Designing an antibody against an alphaproteobacterial transposase

This site, on a transposase from Alphaproteobacteria, mixes nonpolar side chains with acidic and basic ones. A binder has to cover the oily parts while offering partners to the polar groups it takes away from water. All structures and binding effects here come from computation, with nothing measured.

Target sequence: MSTRAQIAIQLGPEEWAHVYVHFDGYPAHMLPALARWKPEDILSAREIRQVTPEALDCFSPPRDPRILSRPTREFAHLYMWIGCQWVHVVPQADAPGV

Starting antibody Fv: VH: QVQLVQSGAEVKKPGSSVKVSCKVSGGSSLDGIMNWVRQAPGQGLEWMGRIIHKYGSTNYAQKFQGRVTITADESTSTAYMELSSLRSEDTAVYYCARRIRRSSGYIWGQGTMVTVSS VL: DIQMTQSPSSLSASVGDRVTITCQASQDISNSLNWYQHKPGKAPNLLISDASTLATGVPSRFSGSGSGTHFTFTISSLQPEDIATYYCQHGANVPHLTFGQGTKLEIK

Predicted complex (target, then binder):
């Protein structure tokens, strides 16, 4: 099943790496699998085909992640490391008239 | 089993600079995050900054912003920390530290004593 | 930023005693808490990672427990070579490493 996602990891102020995930990027798969990994592991992989509890199945050669000024959802799902846990980021509701 | 091997002790005069090296051995690259931490006599451990070499990213503690430069040389698997405009308060042991894969823990270099005196 | 508070600041105990040191985080950090032994002139030595995981080659008399904001480090039977300063540490990948103030352990 192909559901594309990214994992956003902060490198510094206004500097976020977005590591691509090609397969099974939906939360029911990703959150249990990501629990076995740390942010540095994801950064080292750079571009991922599938996250599993046993392995990061990576592209070879991997492409460099996109670097954006803030966490940005570009595919179906976005994940972040918050409070020492992986979190599925849900889009905020827009403020009226702003 | 990765090991971090640092350069030897240095004695410096106020106003000069020091550059400490940290060589990664037993592993193949500087892919991870390299941190620099120091400990002045009678003080706790103080984080100075870090580099993520593969991403060209550095971050420095505000206290050292403008005086510290952290770099890396991939061809020698060596990271460097340079501290300029040295003061007597910069007398400390300087450490490099690297995150362990799949862990919250760090491995550390043996430390480099830097003494700043007139 | 997350603050790490260790207790006690110093401790005297006899060989064979059970020693307990605590660490409190200002926010929930899950199990992302490490314990180090630091002797003068040596590198900090990782003892426990992820709150309770014993590092490779570390004697089984060392242990850790806890999650969230309250963490405990224990030496079940103090040995003469355990004289050191012990630190708890939390590290977010960004922005930085955070250390407790340390606990100096001495033998009576």
């Amino acid at each position: 099943m192909s559901t594309r996602a990214q994992i956003a990891i902060q490198l510094g102020p206004e500097e976020w790496a977005h590591v691509y995930v090609h397969f099974d990027g939906y939360p029911a798969h990703m959150l249990p699998a990501l629990a076995r990994w740390k942010p540095e592991d994801i950064l080292s992989a750079r571009e991922i085909r599938q996250v599993t509890p046993e392995a990061l199945d990576c592209f070879s050669p991997p492409r460099d992640p996109r670097i954006l000024s803030r966490p940005t959802r570009e595919f179906a799902h976005l994940y972040m490391w918050i409070g020492c846990q992986w979190v599925h980021v849900v889009p905020q509701a827009d403020a009226p008239g702003v | 089993q990765v090991q971090l091997v640092q350069s030897g002790a240095e004695v410096k005069k106020p106003g000069s600079s020091v550059k400490v090296s940290c060589k990664v051995s037993g592993g193949s690259s500087l892919d991870g995050i390299m941190n620099w931490v120091r400990q002045a006599p009678g003080q706790g451990l103080e984080w100075m900054g870090r580099i993520i070499h593969k991403y060209g990213s550095t971050n420095y503690a505000q206290k050292f912003q403008g005086r510290v430069t952290i770099t890396a040389d991939e061809s020698t698997s060596t990271a460097y920390m340079e501290l300029s405009s040295l003061r007597s308060e910069d007398t400390a042991v300087y450490y490099c530290a690297r995150r362990i894969r799949r862990s919250s823990g760090y491995i550390w270099g043996q430390g480099t004593m830097v003494t700043v005196s007139s | 930023d997350i603050q790490m508070t260790q207790s006690p600041s110093s401790l005297s105990a006899s060989v064979g005693d059970r020693v307990t040191i605590t660490c409190q985080a200002s926010q929930d950090i899950s199990n992302s808490l490490n314990w180090y032994q630091h002797k003068p002139g040596k590198a900090p030595n990782l003892l426990i990672s992820d709150a309770s995981t014993l590092a490779t080659g570390v004697p089984s008399r060392f242990s850790g427990s806890g999650s969230g904001t309250h963490f405990t480090f224990t030496i079940s039977s103090l040995q003469p070579e355990d004289i050191a300063t012990y630190y708890c540490q939390h590290g977010a990948n960004v922005p930085h490493l955070t250390f407790g103030q340390g606990t100096k352990l001495e033998i009576k």

HC and LC mark the binder's heavy and light chains, each numbered sequentially. Each candidate is compared with the working design, the best one so far.

What does S to P at LC position 30 do? This CDR-L1 serine grazes the target's G83 and C84.

Prediction: The candidate is predicted to bind worse, and the model cannot place it reliably. So light a contact explains little, though proline may constrain the loop awkwardly. The serine stays.

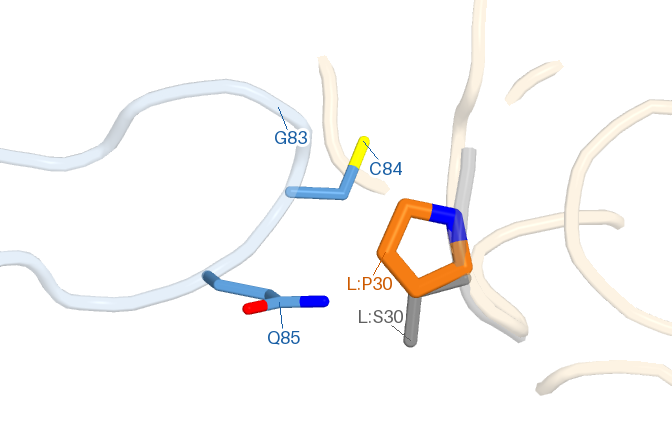
S to P at LC position 30 near the target's G83, C84 and Q85, with the old side chain gray, the new one orange and target residues blue. Dashes in these pictures mark polar contacts in a single prediction; the description keeps to bonds found in a majority of the models.

What about Y to T at HC position 55? This CDR-H2 tyrosine lies against the target's L11, A17, L43, P65 and I67, and hydrogen bonds to the backbone of L43.

Prediction: The predicted effect is strongly negative, and no dependable pose emerges. Threonine is probably too short to fill this nonpolar pocket or reach the backbone, so tyrosine is kept.

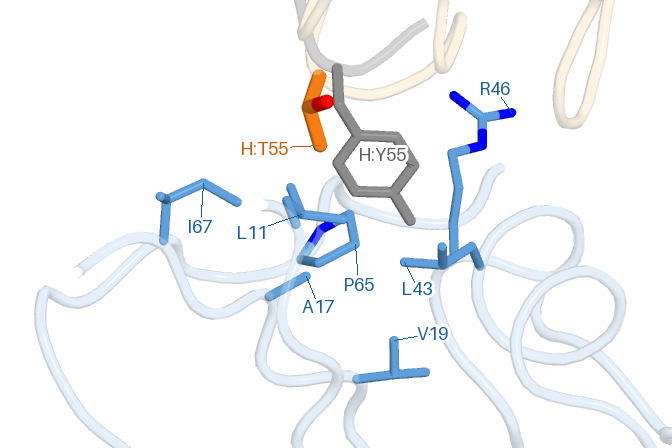
Y to T at HC position 55, with the target's L11, A17, L43, P65 and I67.

How does D to Q at LC position 50 fare? The aspartate, in CDR-L2, forms a salt bridge with the target's K38.

Prediction: The swap is computed to be unfavorable, leaving the binding mode uncertain. Glutamine can hydrogen bond but lacks the negative charge that likely holds the lysine. Aspartate remains.

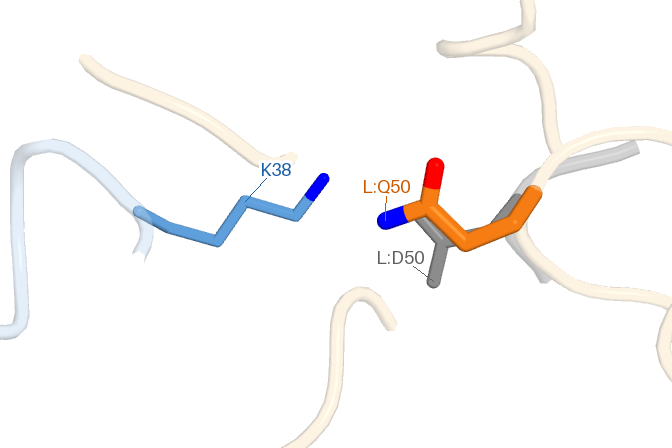
D to Q at LC position 50, beside the target's K38.

What follows from G to H at HC position 32? This CDR-H1 glycine has no steady contact with the target.

Prediction: The candidate is predicted to bind far better and becomes the working design. The histidine only brushes the target's S44, too little to explain the gain. Replacing a flexible glycine may steady the loop.

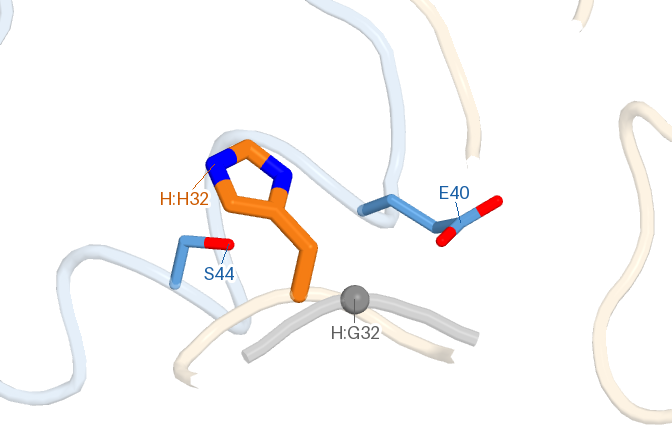
G to H at HC position 32, near the target's E40 and S44.

What if R to G at HC position 102 comes with P to N at LC position 95? The CDR-H3 arginine rests on the target's W37 and hydrogen bonds to the backbones of R36 and P53, while its own backbone bonds to D41. The CDR-L3 proline makes no lasting contact.

Prediction: The pair is less likely to bind, by the model, and is dropped. Glycine retains only the bond to the target's D41, and asparagine skims Q10 and L11. HC R99 gains packing on the target's K38, but LC S32 and LC V94 lose contacts. The missing arginine side chain is a plausible cause, though neither swap is tested alone.

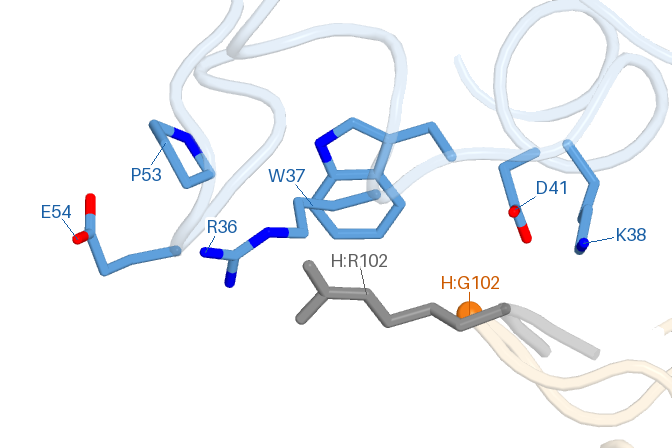
R to G at HC position 102, with the target's R36, W37, D41 and P53.

And R to K at HC position 101 together with R to G at HC position 102? Both arginines lean on the target's W37, and the second also makes the hydrogen bonds just described.

Prediction: This combination is predicted to be very damaging. Lysine finds no steady contact, and glycine only grazes the target's R36 and D41. New links from HC R99 to the target's D41 and from LC N31 to its K38 do not compensate, and LC S32 and LC V94 again lose packing. Flat guanidinium groups may suit the tryptophan ring, and both arginines stay.

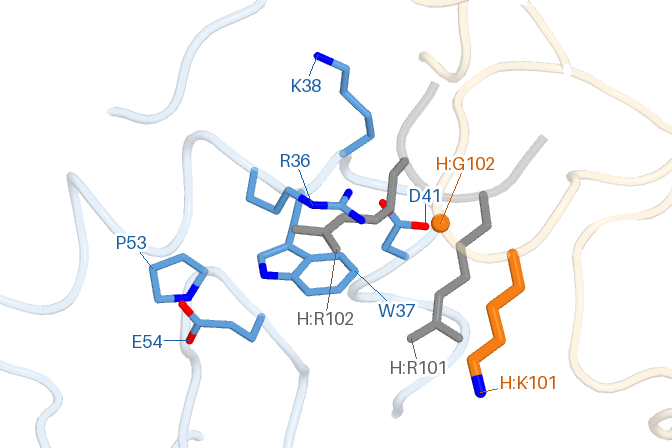
R to K at HC position 101 and R to G at HC position 102, around the target's R36, W37 and D41.

What comes of S to T at HC position 104? This CDR-H3 serine lightly touches the target's K38.

Prediction: The swap is computed to be highly unfavorable, with no trustworthy pose, and is discarded. The contacts do not account for this, although the added methyl group might crowd the loop.

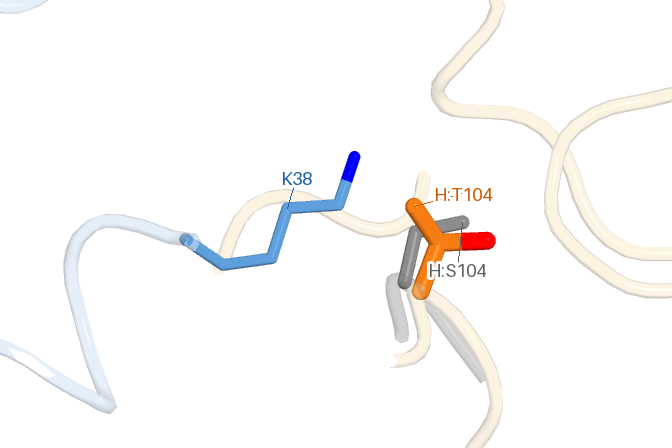
S to T at HC position 104, near the target's K38.

How does N to D at HC position 59 turn out? The CDR-H2 asparagine just reaches the target's L11.

Prediction: The candidate is predicted to bind much worse, and its placement is unresolved. A charge beside a nonpolar leucine may be costly to shield from water. Asparagine is retained.

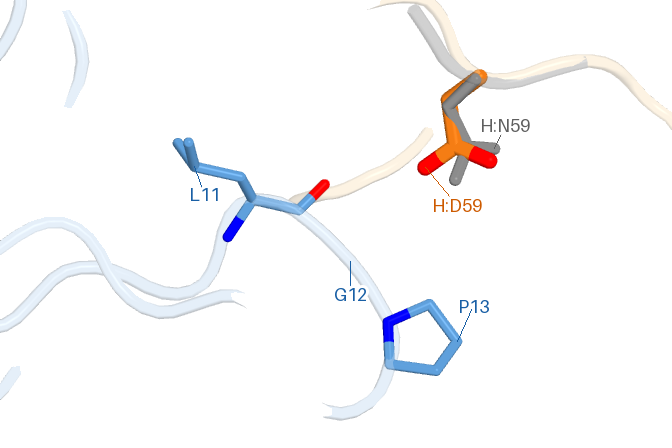
N to D at HC position 59, near the target's L11, G12 and P13.

What about S to Y at HC position 103 with S to N at LC position 32? The HC serine brushes the target's K38, and the LC serine sits against its C84.

Prediction: The predicted effect is positive, and both swaps enter the working design. Asparagine keeps the contact with the target's C84 and hydrogen bonds to K38, which the tyrosine only grazes. HC R99 adds packing on the target's K38 and a salt bridge with D41, and HC R102 bonds to the target's E54 backbone. A fuller polar network probably helps, but the credit cannot be divided.

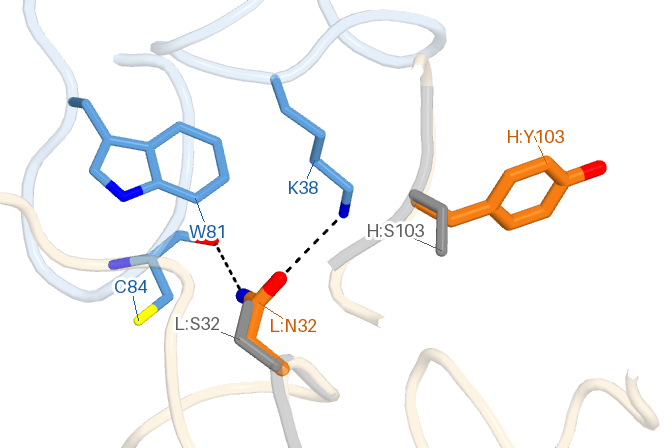
S to N at LC position 32 and S to Y at HC position 103, with the target's K38, W81 and C84.

What happens with R to Y at HC position 101 plus D to S at LC position 50? The arginine rests on the target's W37, and the aspartate pairs with its K38.

Prediction: The candidate is far less likely to bind, by the model, which settles on no clear pose. Losing the salt bridge would fit the earlier glutamine result, but the tyrosine may contribute too. Neither swap is kept.

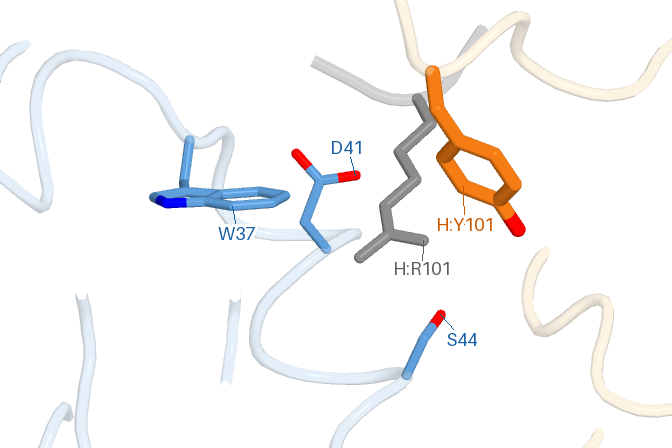
R to Y at HC position 101, with the target's W37, D41 and S44.

What does I to P at HC position 33 bring? This CDR-H1 isoleucine packs against the target's E40.

Prediction: The swap is predicted to be severely damaging and is set aside. The binder adopts a different pose, with proline against the target's L11. Isoleucine's nonpolar bulk may help seat the loop, which proline could also distort.

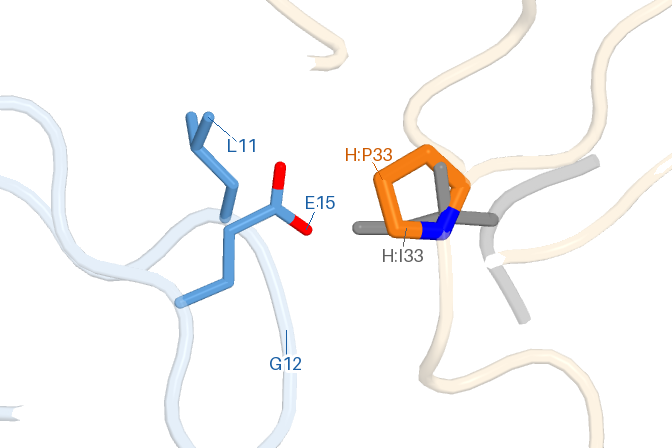
I to P at HC position 33, with the target's L11, G12 and E15.

And I to D at HC position 33, replacing the same isoleucine against the target's E40?

Prediction: The candidate is predicted to bind worse, so isoleucine stays. Aspartate puts a negative charge close to the target's E40, likely trading useful packing for repulsion.

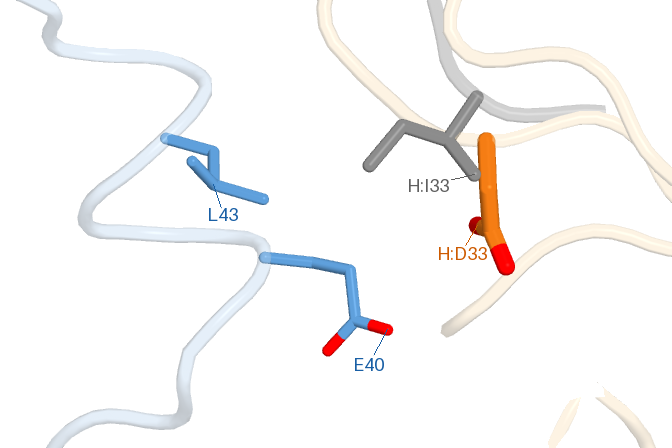
I to D at HC position 33, beside the target's E40 and L43.

What is the effect of P to R at LC position 95? The proline has no regular partner on the target.

Prediction: The swap is predicted to be advantageous and joins the working design. Arginine hydrogen bonds to the target's Q10 and lies along Q10 and L11, while LC V94 gains packing on the target's P39 and E40. A long side chain with a polar tip seems to engage a strand that proline leaves unused.

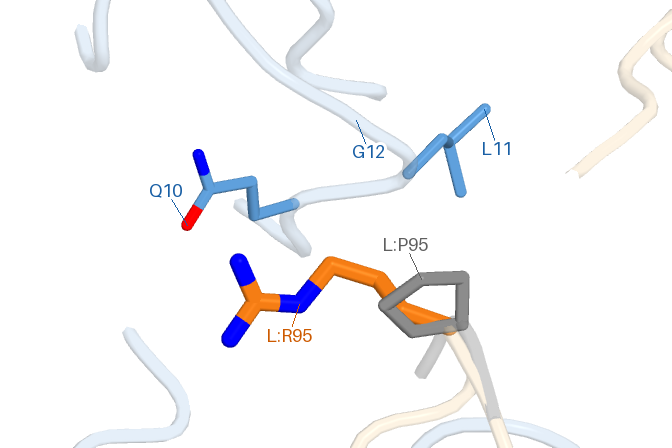
P to R at LC position 95, with the target's Q10, L11 and G12.

How do I to E at HC position 33 and S to M at LC position 30 fare together? The isoleucine contacts the target's E40, and the serine skims its C84.

Prediction: The predicted effect is sharply negative, without a credible pose, and both swaps are dropped. Another acid near the target's E40 would plausibly be repelled, though methionine's share is unknown.

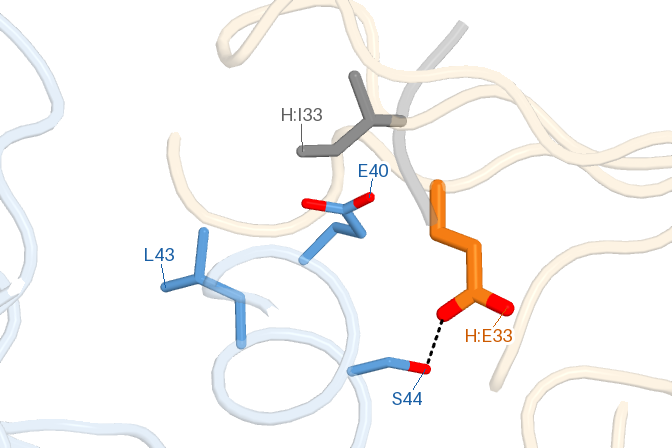
I to E at HC position 33, with the target's E40, L43 and S44.

What about Y to F at HC position 55 with R to N at HC position 99? The tyrosine fills its pocket, now also touching the target's R46, and bonds to the L43 backbone. The arginine packs on the target's K38 and E40 and forms salt bridges with E40 and D41.

Prediction: The pair is computed to be very unfavorable, cannot be positioned with confidence, and is not kept. Phenylalanine lacks the hydroxyl and asparagine lacks the charge, so either loss, or both, could be responsible.

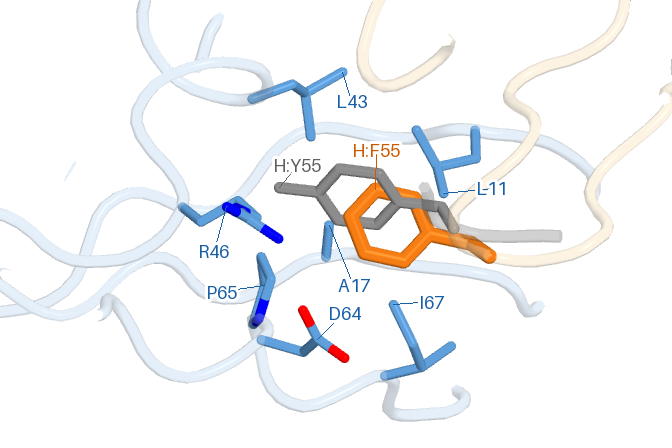
Y to F at HC position 55, among the target's L11, A17, L43, R46, P65 and I67.

The best design overall carries HC H32, HC Y103, LC N32 and LC R95. It is predicted to bind far better than the start, with a confidently modelled interface.

Final sequence: VH: QVQLVQSGAEVKKPGSSVKVSCKVSGGSSLDHIMNWVRQAPGQGLEWMGRIIHKYGSTNYAQKFQGRVTITADESTSTAYMELSSLRSEDTAVYYCARRIRRYSGYIWGQGTMVTVSS VL: DIQMTQSPSSLSASVGDRVTITCQASQDISNNLNWYQHKPGKAPNLLISDASTLATGVPSRFSGSGSGTHFTFTISSLQPEDIATYYCQHGANVRHLTFGQGTKLEIK

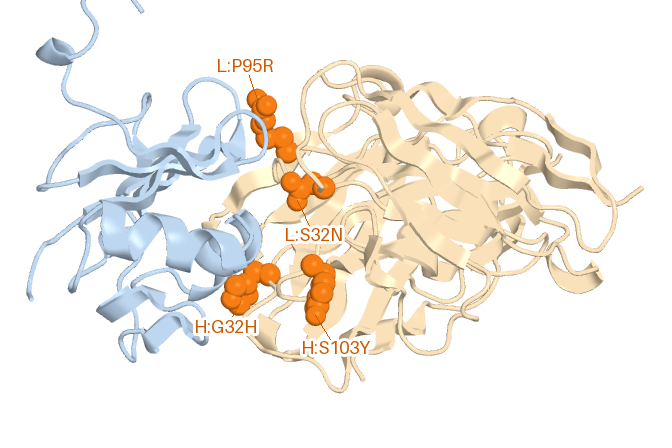
The final complex, with the target pale blue, the binder pale orange and side chains that differ from the start as orange spheres.

What does this target want from a binder? The predictions favor tyrosine at HC 55 for the pocket around the target's L11 and L43, and nonpolar isoleucine at HC 33 against its E40. They favor aspartate at LC 50 for the target's K38, arginine at LC 95 for its Q10 and L11, and histidine over glycine at HC 32. On evidence from paired swaps only, they also favor LC N32 with HC Y103 near the target's K38, arginine at HC 99 for its E40 and D41, and arginines at HC 101 and 102 on its W37.

The predictions argue against acids at HC 33 or 59, proline at HC 33 or LC 30, a small side chain at HC 55, a neutral one at LC 50, and even the modest step from serine to threonine at HC 104.